# Designing a minibinder for a Halosimplex NUDIX hydrolase

The binder covers a mostly helical patch on a NUDIX hydrolase from Halosimplex, where nonpolar side chains lie near arginines and other polar groups. It is a 92-residue minibinder that meets this patch with its first two helices. None of these binders has been made or tested, and all structures and outcomes are computed.

Target sequence: MTDEETRADRKERYHRVLRTVALNTGGAQHPGCRPYQIRLILCAHANLPVDGVERSVRAAVENDDLYRWTDGEGRERLTLATKPDLRGVAVYWAERGDQQRLESANRAIREVREDTGLPGKR

Starting binder: SDPAQEFMIALKKNVDPKLSAAGKARLDRVLDRVQDRVDADPAAFPRAGARALGRAEELLGGTSRDWERFRARQLARFGLDPAGENEYDPDD

In silico complex, binder last:
Amino acid sequence: MTDEETRADRKERYHRVLRTVALNTGGAQHPGCRPYQIRLILCAHANLPVDGVERSVRAAVENDDLYRWTDGEGRERLTLATKPDLRGVAVYWAERGDQQRLESANRAIREVREDTGLPGKR
Amino acid sequence: SDPAQEFMIALKKNVDPKLSAAGKARLDRVLDRVQDRVDADPAAFPRAGARALGRAEELLGGTSRDWERFRARQLARFGLDPAGENEYDPDD
Repeated sequence: MTDEETRADRKERYHRVLRTVALNTGGAQHPGCRPYQIRLILCAHANLPVDGVERSVRAAVENDDLYRWTDGEGRERLTLATKPDLRGVAVYWAERGDQQRLESANRAIREVREDTGLPGKR
Repeated sequence: SDPAQEFMIALKKNVDPKLSAAGKARLDRVLDRVQDRVDADPAAFPRAGARALGRAEELLGGTSRDWERFRARQLARFGLDPAGENEYDPDD
């Protein structure tokens, strides 16, 4: 066991991160979560260690399970890499008239993987 | 070991259970403002954190013995600047 954390613990934390992003995404008006918000929710409510949550977020971005983008106010956002949630990002940019960022969101939608591991695949 | 992050966790953990849904949303905006100020200038954290304590106290409807103990602990633990509690913030 890697010190005090098992493989099962890491898997559970990873899924909690993805679910937290999905549950706190509200369409085009809230198309993604700020990374600090994910940490606050999981650390304050589930008592997970901060650095563990940070590692799971980084892994999720590296695995393309989370889409990282910068919103119109310069804030970093994370959105679950599913077509429904990424369409919220596309609508966000369409409403702002930003064709270049809209095209980037549409590309991310086309690149969504068909695997079965992500929450919100209904 | 980011002190602003640890402060925001402590504040949310203590205050969220005591708030209505509308109060929780207001606390989230308070925390968003702390994060924005720290992103712009990490040196702003001592004043921004103290201001967040003042806003949380207002959301709770005032003070209590338990709140004063918690507030005092956060001021000491995170080196917050009490002068920030009533600081004017035009972006708030």

Each step edits the best design so far and is compared with it.

## Step 1

Problem: What happens with tyrosine in place of Leu31 and alanine in place of Gly61? Leu31, on binder helix 2, rests against target Leu40; Gly61 sits in a loop without steady target contact.

Solution: The variant scores below the start, which stays. No reliable pose emerges, and neither edit can be blamed individually.

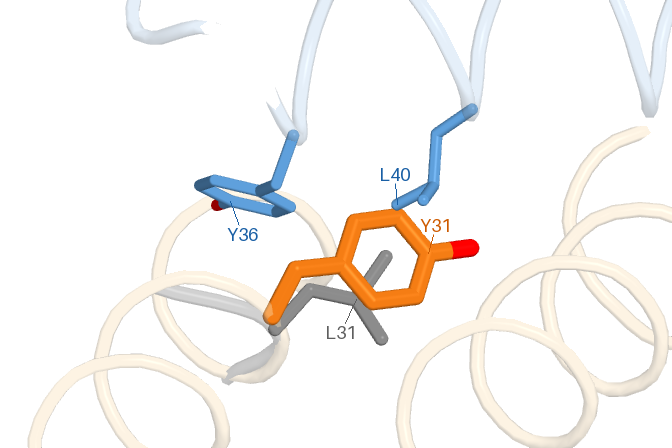
Tyrosine in place of Leu31, overlaid on the earlier pose near target Tyr36 and Leu40, with the old side chain gray, the new one orange and target residues blue. Throughout, dashed lines are the polar contacts of just the one model drawn; the text follows the consensus of the predictions, so the two can differ.

## Step 2

Problem: How do methionine in place of Gln5 and leucine in place of Gln35 fare? Gln5, on helix 1, hydrogen-bonds to target Arg39 and touches Val50; Gln35, on helix 2, lies against target Tyr36.

Solution: Predicted affinity falls, and both edits are dropped. The binder's placement is uncertain, so contacts offer no explanation.

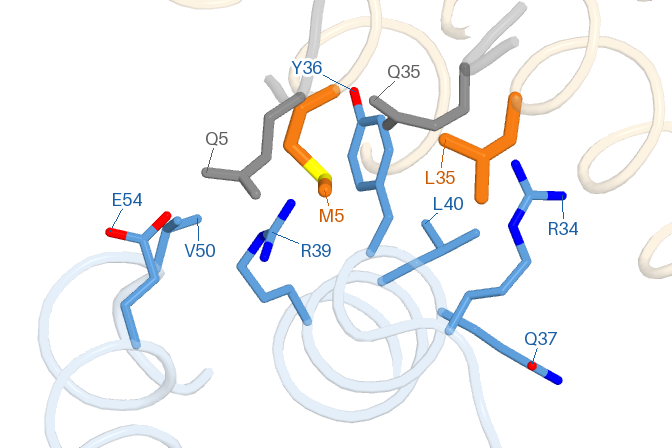
Methionine in place of Gln5 and leucine in place of Gln35, with target residues including Tyr36, Arg39 and Val50.

## Step 3

Problem: Does alanine in place of Gly61 matter alone, at a loop position with no lasting target contact?

Solution: The modelled interaction gets stronger, and Ala61 is kept. It makes no steady contact either, and binder Ile9 loses touch with target Leu40, so contacts do not explain the gain. Alanine may stiffen the loop.

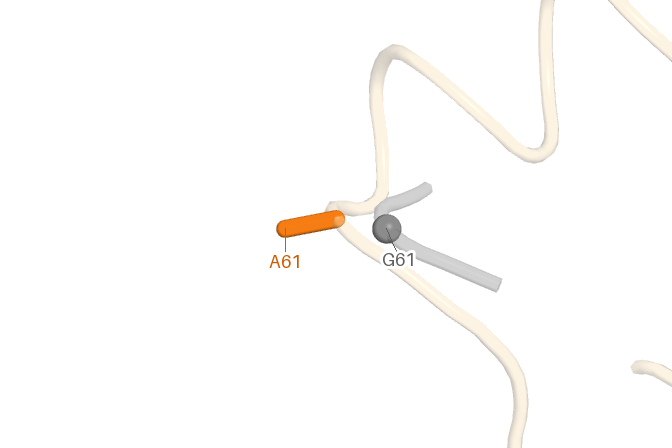
Alanine in place of Gly61, with no target residue close enough to draw.

## Step 4

Problem: What about methionine in place of Gln5 alone, where glutamine leans on and hydrogen-bonds to target Arg39?

Solution: Predicted affinity rises sharply, and Met5 is carried forward. It lies against target Tyr36, Arg39 and Leu40, and this nonpolar packing probably outweighs the lost hydrogen bond. Suspicion for step 2 now falls on Leu35.

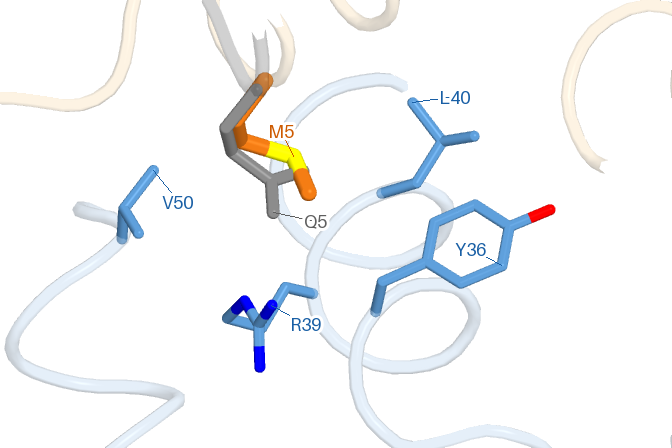
Methionine in place of Gln5, with target Tyr36, Arg39, Leu40 and Val50.

## Step 5

Problem: Met8, on binder helix 1, touches target Tyr36 and Leu40. What does phenylalanine in place of Met8 do?

Solution: It is far inferior by the score and is discarded. Phe8 keeps those partners, but binder Lys12 loses target Ala44 and binder Leu31 loses Leu40. The rigid ring may crowd its neighbours.

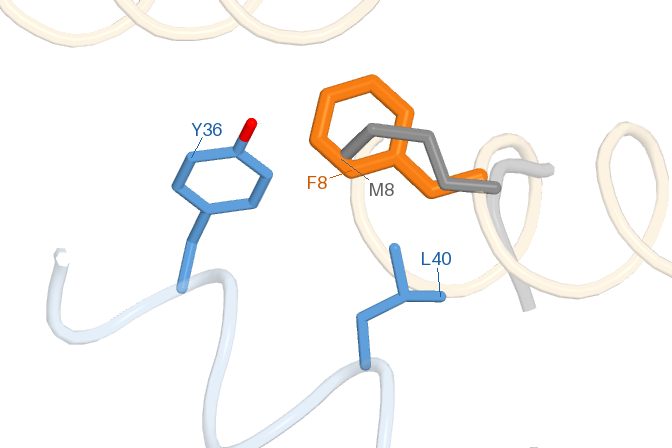
Phenylalanine in place of Met8, beside target Tyr36 and Leu40.

## Step 6

Problem: Asp32, on binder helix 2, forms a salt bridge with target Arg34 and hydrogen bonds with Tyr36 and Gln37. How does leucine in place of Asp32 compare?

Solution: The modelled interaction gets much weaker, with no dependable pose, so Asp32 stays. Leucine's side chain offers neither charge nor hydrogen bonds, a likely cause.

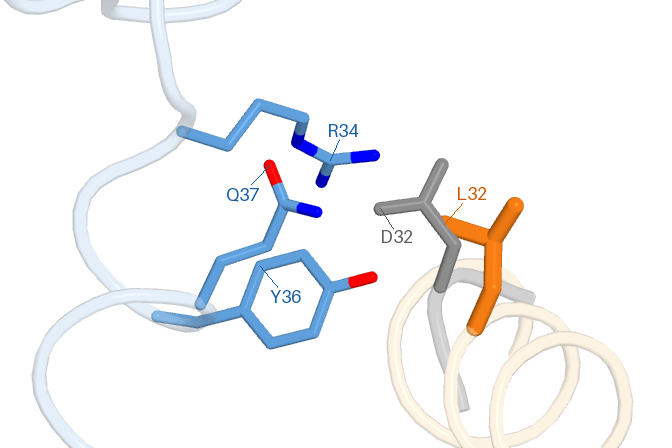
Leucine in place of Asp32, with target Arg34, Tyr36 and Gln37.

## Step 7

Problem: Lys12, on binder helix 1, lies across target Leu40 and Ala44. What follows from isoleucine in place of Lys12?

Solution: The variant scores far below the best design so far and is dropped. Ile12 touches only Leu40, which binder Leu31 loses. A shorter, branched chain apparently cannot match lysine's reach.

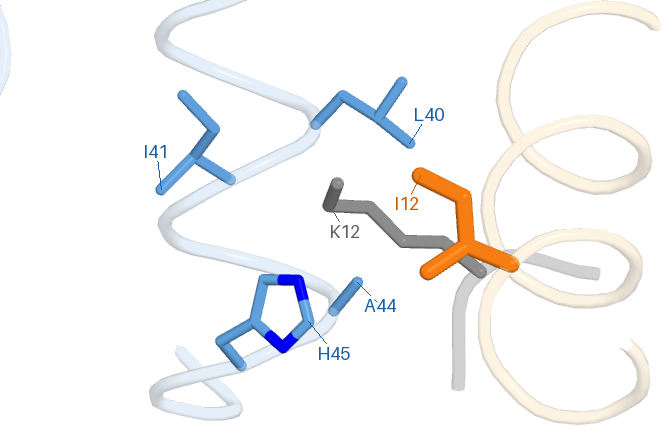
Isoleucine in place of Lys12, with target Leu40, Ile41, Ala44 and His45.

## Step 8

Problem: What comes of valine in place of Ile9 and glutamine in place of Lys12? Both old helix 1 residues touch target Leu40 and Ala44, and Ile9 also meets Cys43.

Solution: Predicted affinity falls steeply, and neither edit is kept. The pose is unresolved; shortening both side chains may remove too much packing.

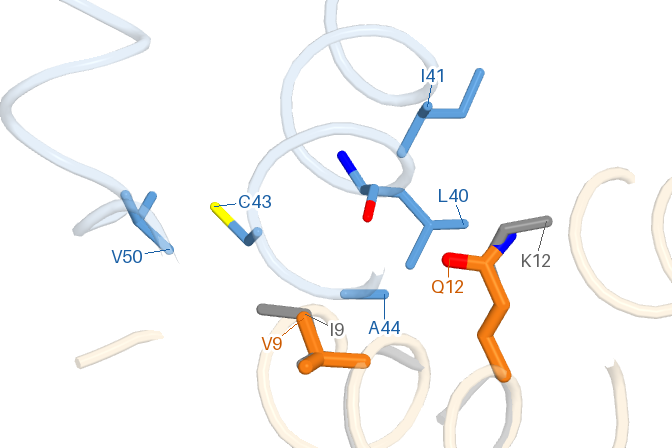
Valine in place of Ile9 and glutamine in place of Lys12, overlaid on the earlier pose near target Leu40, Cys43 and Ala44.

## Step 9

Problem: What is the effect of glutamate in place of Ile9, whose side chain nestles against target Leu40, Cys43 and Ala44?

Solution: By the score it is far inferior, so Ile9 remains. The binder shifts: Glu9 touches Leu40 and hydrogen-bonds to target His45, while binder Met5 leaves Tyr36 and Arg39. New contacts with target Asn24, Gly26 and His30 do not compensate. The original nonpolar site probably disfavors a charge.

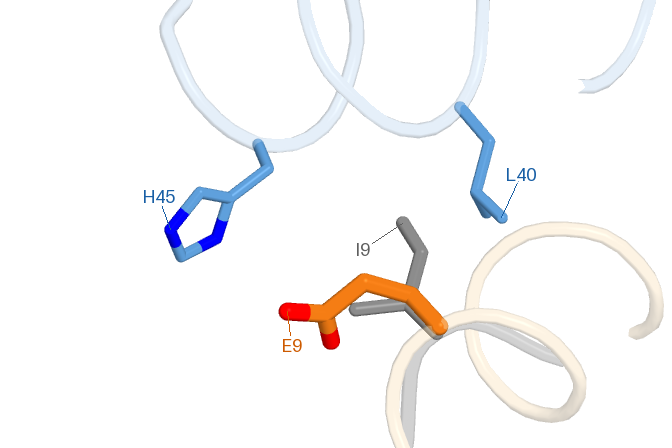
Glutamate in place of Ile9, with the old binder overlaid on the new pose near target Leu40 and His45.

## Step 10

Problem: How do glutamine in place of Lys13 and asparagine in place of Asp36 perform? Lys13, on helix 1, touches target Ala44 and hydrogen-bonds to Asn47; Asp36, on helix 2, forms salt bridges with target Arg34 and Arg75.

Solution: The modelled interaction weakens greatly, and both are dropped. Gln13 keeps its partners and adds a hydrogen bond to the Ala44 backbone. Asn36 reduces the salt bridges to hydrogen bonds, and binder Asp32 loses target Gln37. Lost charge pairing is a plausible cause, though neither edit is isolated.

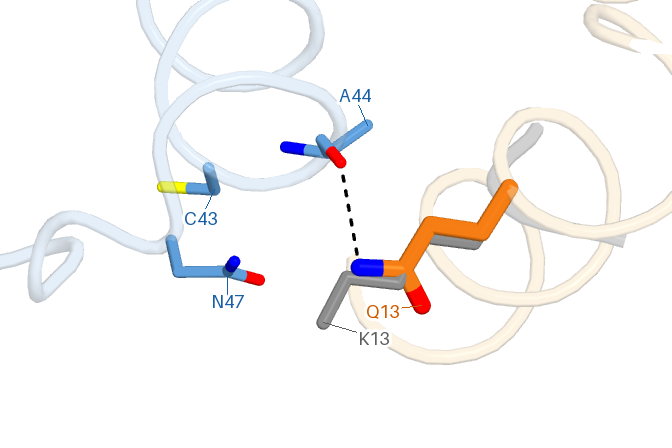
Glutamine in place of Lys13, with target Cys43, Ala44 and Asn47.

## Step 11

Problem: Lys12 spans target Leu40 and Ala44. What does glycine in place of Lys12 bring?

Solution: Predicted affinity drops a long way, and the edit is set aside. No trustworthy pose appears. Glycine removes the side chain and may also loosen the helix.

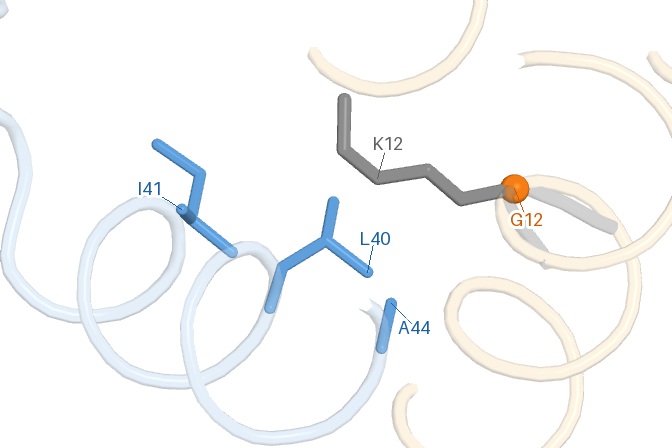
Glycine in place of Lys12, overlaid on the earlier pose near target Leu40, Ile41 and Ala44.

## Step 12

Problem: Met5 contacts target Tyr36, Arg39 and Leu40. Where does phenylalanine in place of Met5 rank?

Solution: It scores far below methionine, which stays. The ring gains target Cys43 and Val50 but misses Tyr36, while binder Lys12 loses Ala44 and binder Leu31 loses Leu40. Its bulk seems to disturb the wider fit.

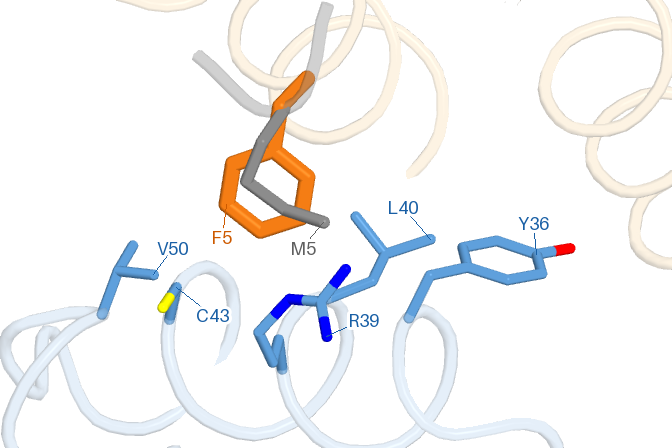
Phenylalanine in place of Met5, with target Tyr36, Arg39, Leu40, Cys43 and Val50.

## Step 13

Problem: What does glutamine in place of Lys12 do alone, where lysine meets target Leu40 and Ala44?

Solution: The modelled interaction becomes much weaker, so Lys12 stays. Gln12 reaches only Leu40, binder Met5 and Leu31 both lose that residue, and Asp32 loses target Gln37. As with isoleucine, length seems lacking, although lysine's charge could also matter.

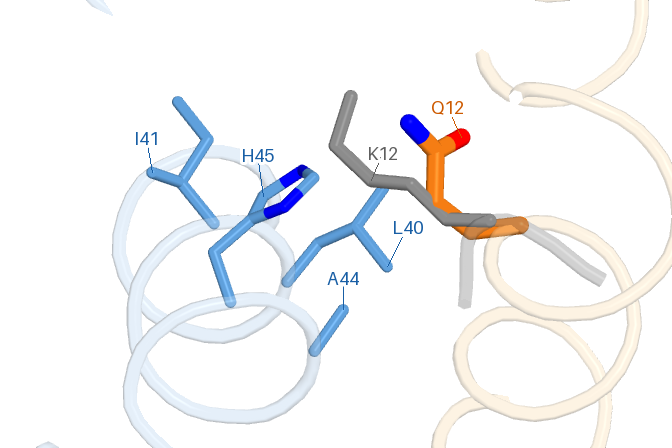
Glutamine in place of Lys12, with target Leu40, Ile41, Ala44 and His45.

## Step 14

Problem: Leu31 rests on target Leu40. How does isoleucine in place of Leu31 compare?

Solution: This isomer is inferior by the score and is not kept. Ile31 still touches Leu40, but binder Met5 no longer does. Branching nearer the backbone may upset the shared packing.

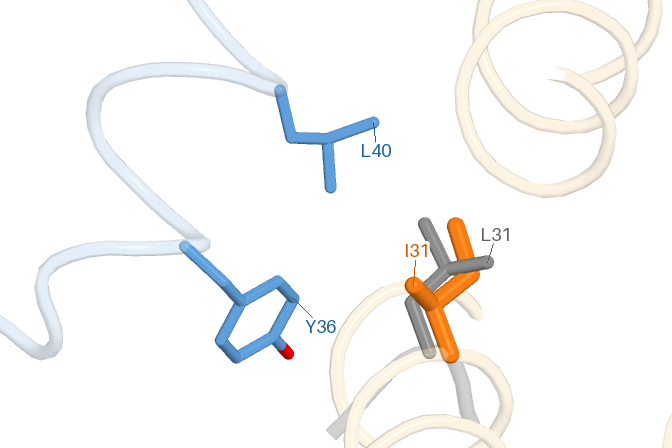
Isoleucine in place of Leu31, near target Tyr36 and Leu40.

## Step 15

Problem: What results from tyrosine in place of Leu31 with lysine in place of Gly54? Leu31 touches target Leu40; Gly54, on helix 3, has no steady target contact.

Solution: Predicted affinity rises, and both edits are carried forward. Tyr31 lies against target Tyr36 as well as Leu40, while Lys54 makes no lasting contact. Broader packing or a steadier helix 3 could be responsible. Tyr31 was also part of step 1's lower-scoring variant, which lacked Met5 and Lys54, so any benefit may depend on context.

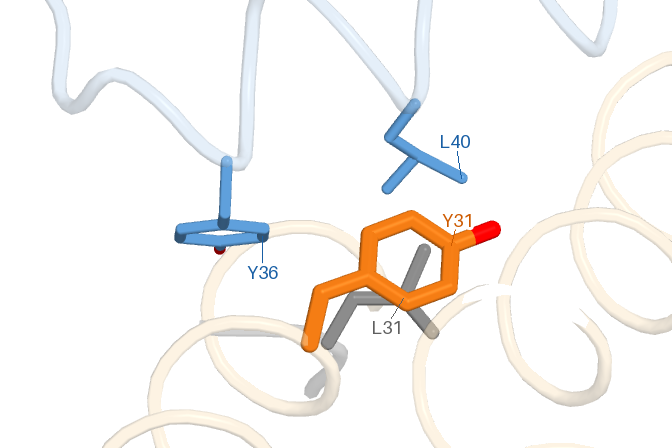
Tyrosine in place of Leu31, beside target Tyr36 and Leu40.

## Step 16

Problem: How do leucine in place of Met5 and arginine in place of Ala72 fare? Met5 touches target Tyr36, Arg39 and Leu40; Ala72, on helix 4, has no steady partner on the target.

Solution: The pair scores below the best design so far and is dropped. Leu5 trades Tyr36 for target Val50, and Arg72 gains no steady contact. Losing Tyr36 may matter, as with phenylalanine, but Arg72 could contribute.

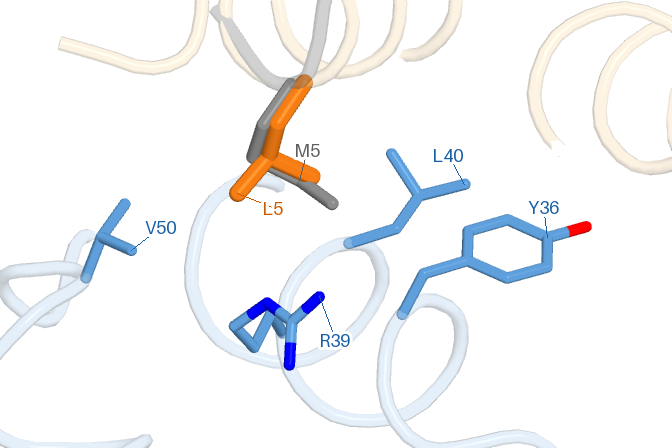
Leucine in place of Met5, with target Tyr36, Arg39, Leu40 and Val50.

## Step 17

Problem: Asp32 pairs with target Arg34 and hydrogen-bonds to Tyr36. What happens with methionine in place of Asp32?

Solution: Predicted affinity falls heavily, so Asp32 is retained. Only a backbone hydrogen bond to Tyr36 survives, and binder Met8 and Tyr31 lose their packing against that residue. Together with step 6, this suggests the carboxylate anchors helix 2.

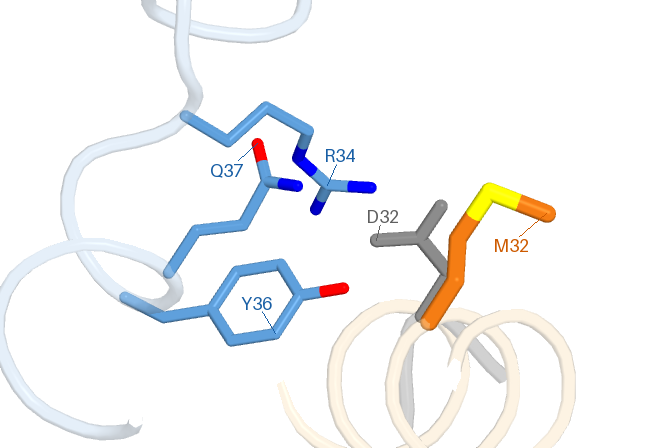
Methionine in place of Asp32, with target Arg34, Tyr36 and Gln37.

## Step 18

Problem: Lys13 touches target Ala44 and hydrogen-bonds to Asn47. What does valine in place of Lys13 change?

Solution: The variant is far inferior by the score and is discarded. Its pose is uncertain, but valine is short and cannot supply that side-chain hydrogen bond.

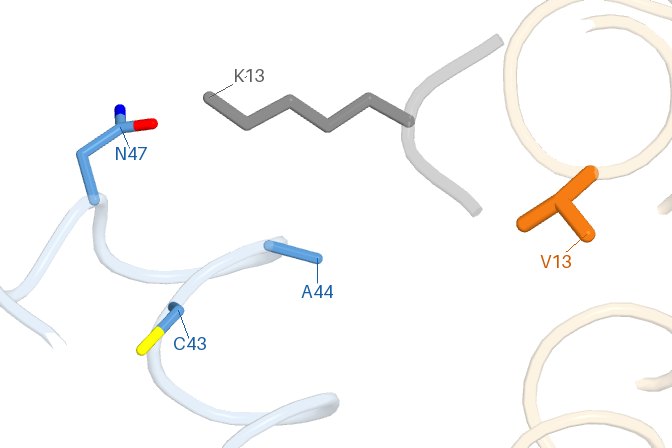
Valine in place of Lys13, overlaid on the earlier pose near target Cys43, Ala44 and Asn47.

## Step 19

Problem: And glutamate in place of Lys13, at the same site beside target Ala44 and Asn47?

Solution: The modelled interaction gets far weaker, without a convincing pose, and Lys13 stays. Glutamate reverses the charge and, like valine, lacks a side-chain hydrogen-bond donor, which may explain both results.

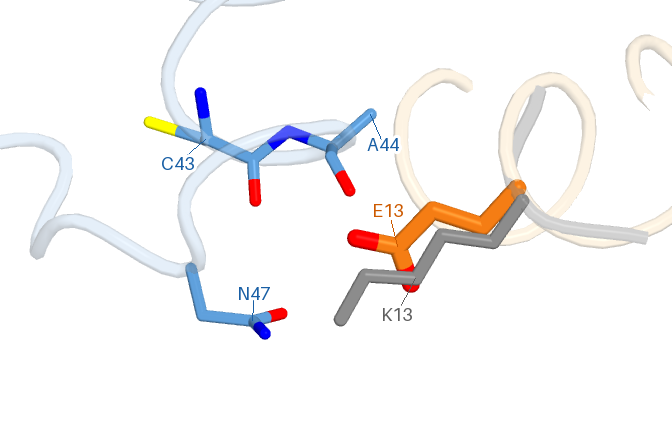
Glutamate in place of Lys13, overlaid on the earlier pose near target Cys43, Ala44 and Asn47.

## What this target wants from a binder

The best design overall comes from step 15 and carries Met5, Tyr31, Lys54 and Ala61. It scores far above the start, and its interface is predicted with confidence.

Final binder: SDPAMEFMIALKKNVDPKLSAAGKARLDRVYDRVQDRVDADPAAFPRAGARALKRAEELLAGTSRDWERFRARQLARFGLDPAGENEYDPDD

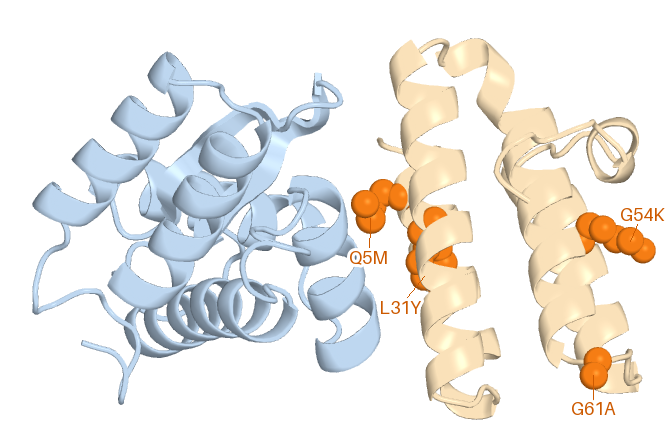
The final complex, with the target pale blue, the binder pale orange and side chains that differ from the start as orange spheres.

The predictions favor close packing around target Tyr36 and Leu40. On binder helix 1, that means flexible methionines at 5 and 8 and nonpolar isoleucine at 9. Lysine is preferred at 12, where it finally spans target Leu40, Ile41, Ala44 and His45, and at 13, where it reaches Asn47.

On helix 2, Tyr31 and Gln35 lie against target Tyr36, while binder Asp32, Asp36 and Asp39 pair with target Arg34, and Asp36 also with Arg75. The evidence for needing an acid is clearest at 32; Asp39 is never varied. Ala61 helps from outside the interface, and Lys54's contribution cannot be separated from Tyr31's.

The predictions argue against phenylalanine at 5 or 8, glutamate at 9, shorter side chains at 12, valine or glutamate at 13, isoleucine at 31 and nonpolar replacements for Asp32.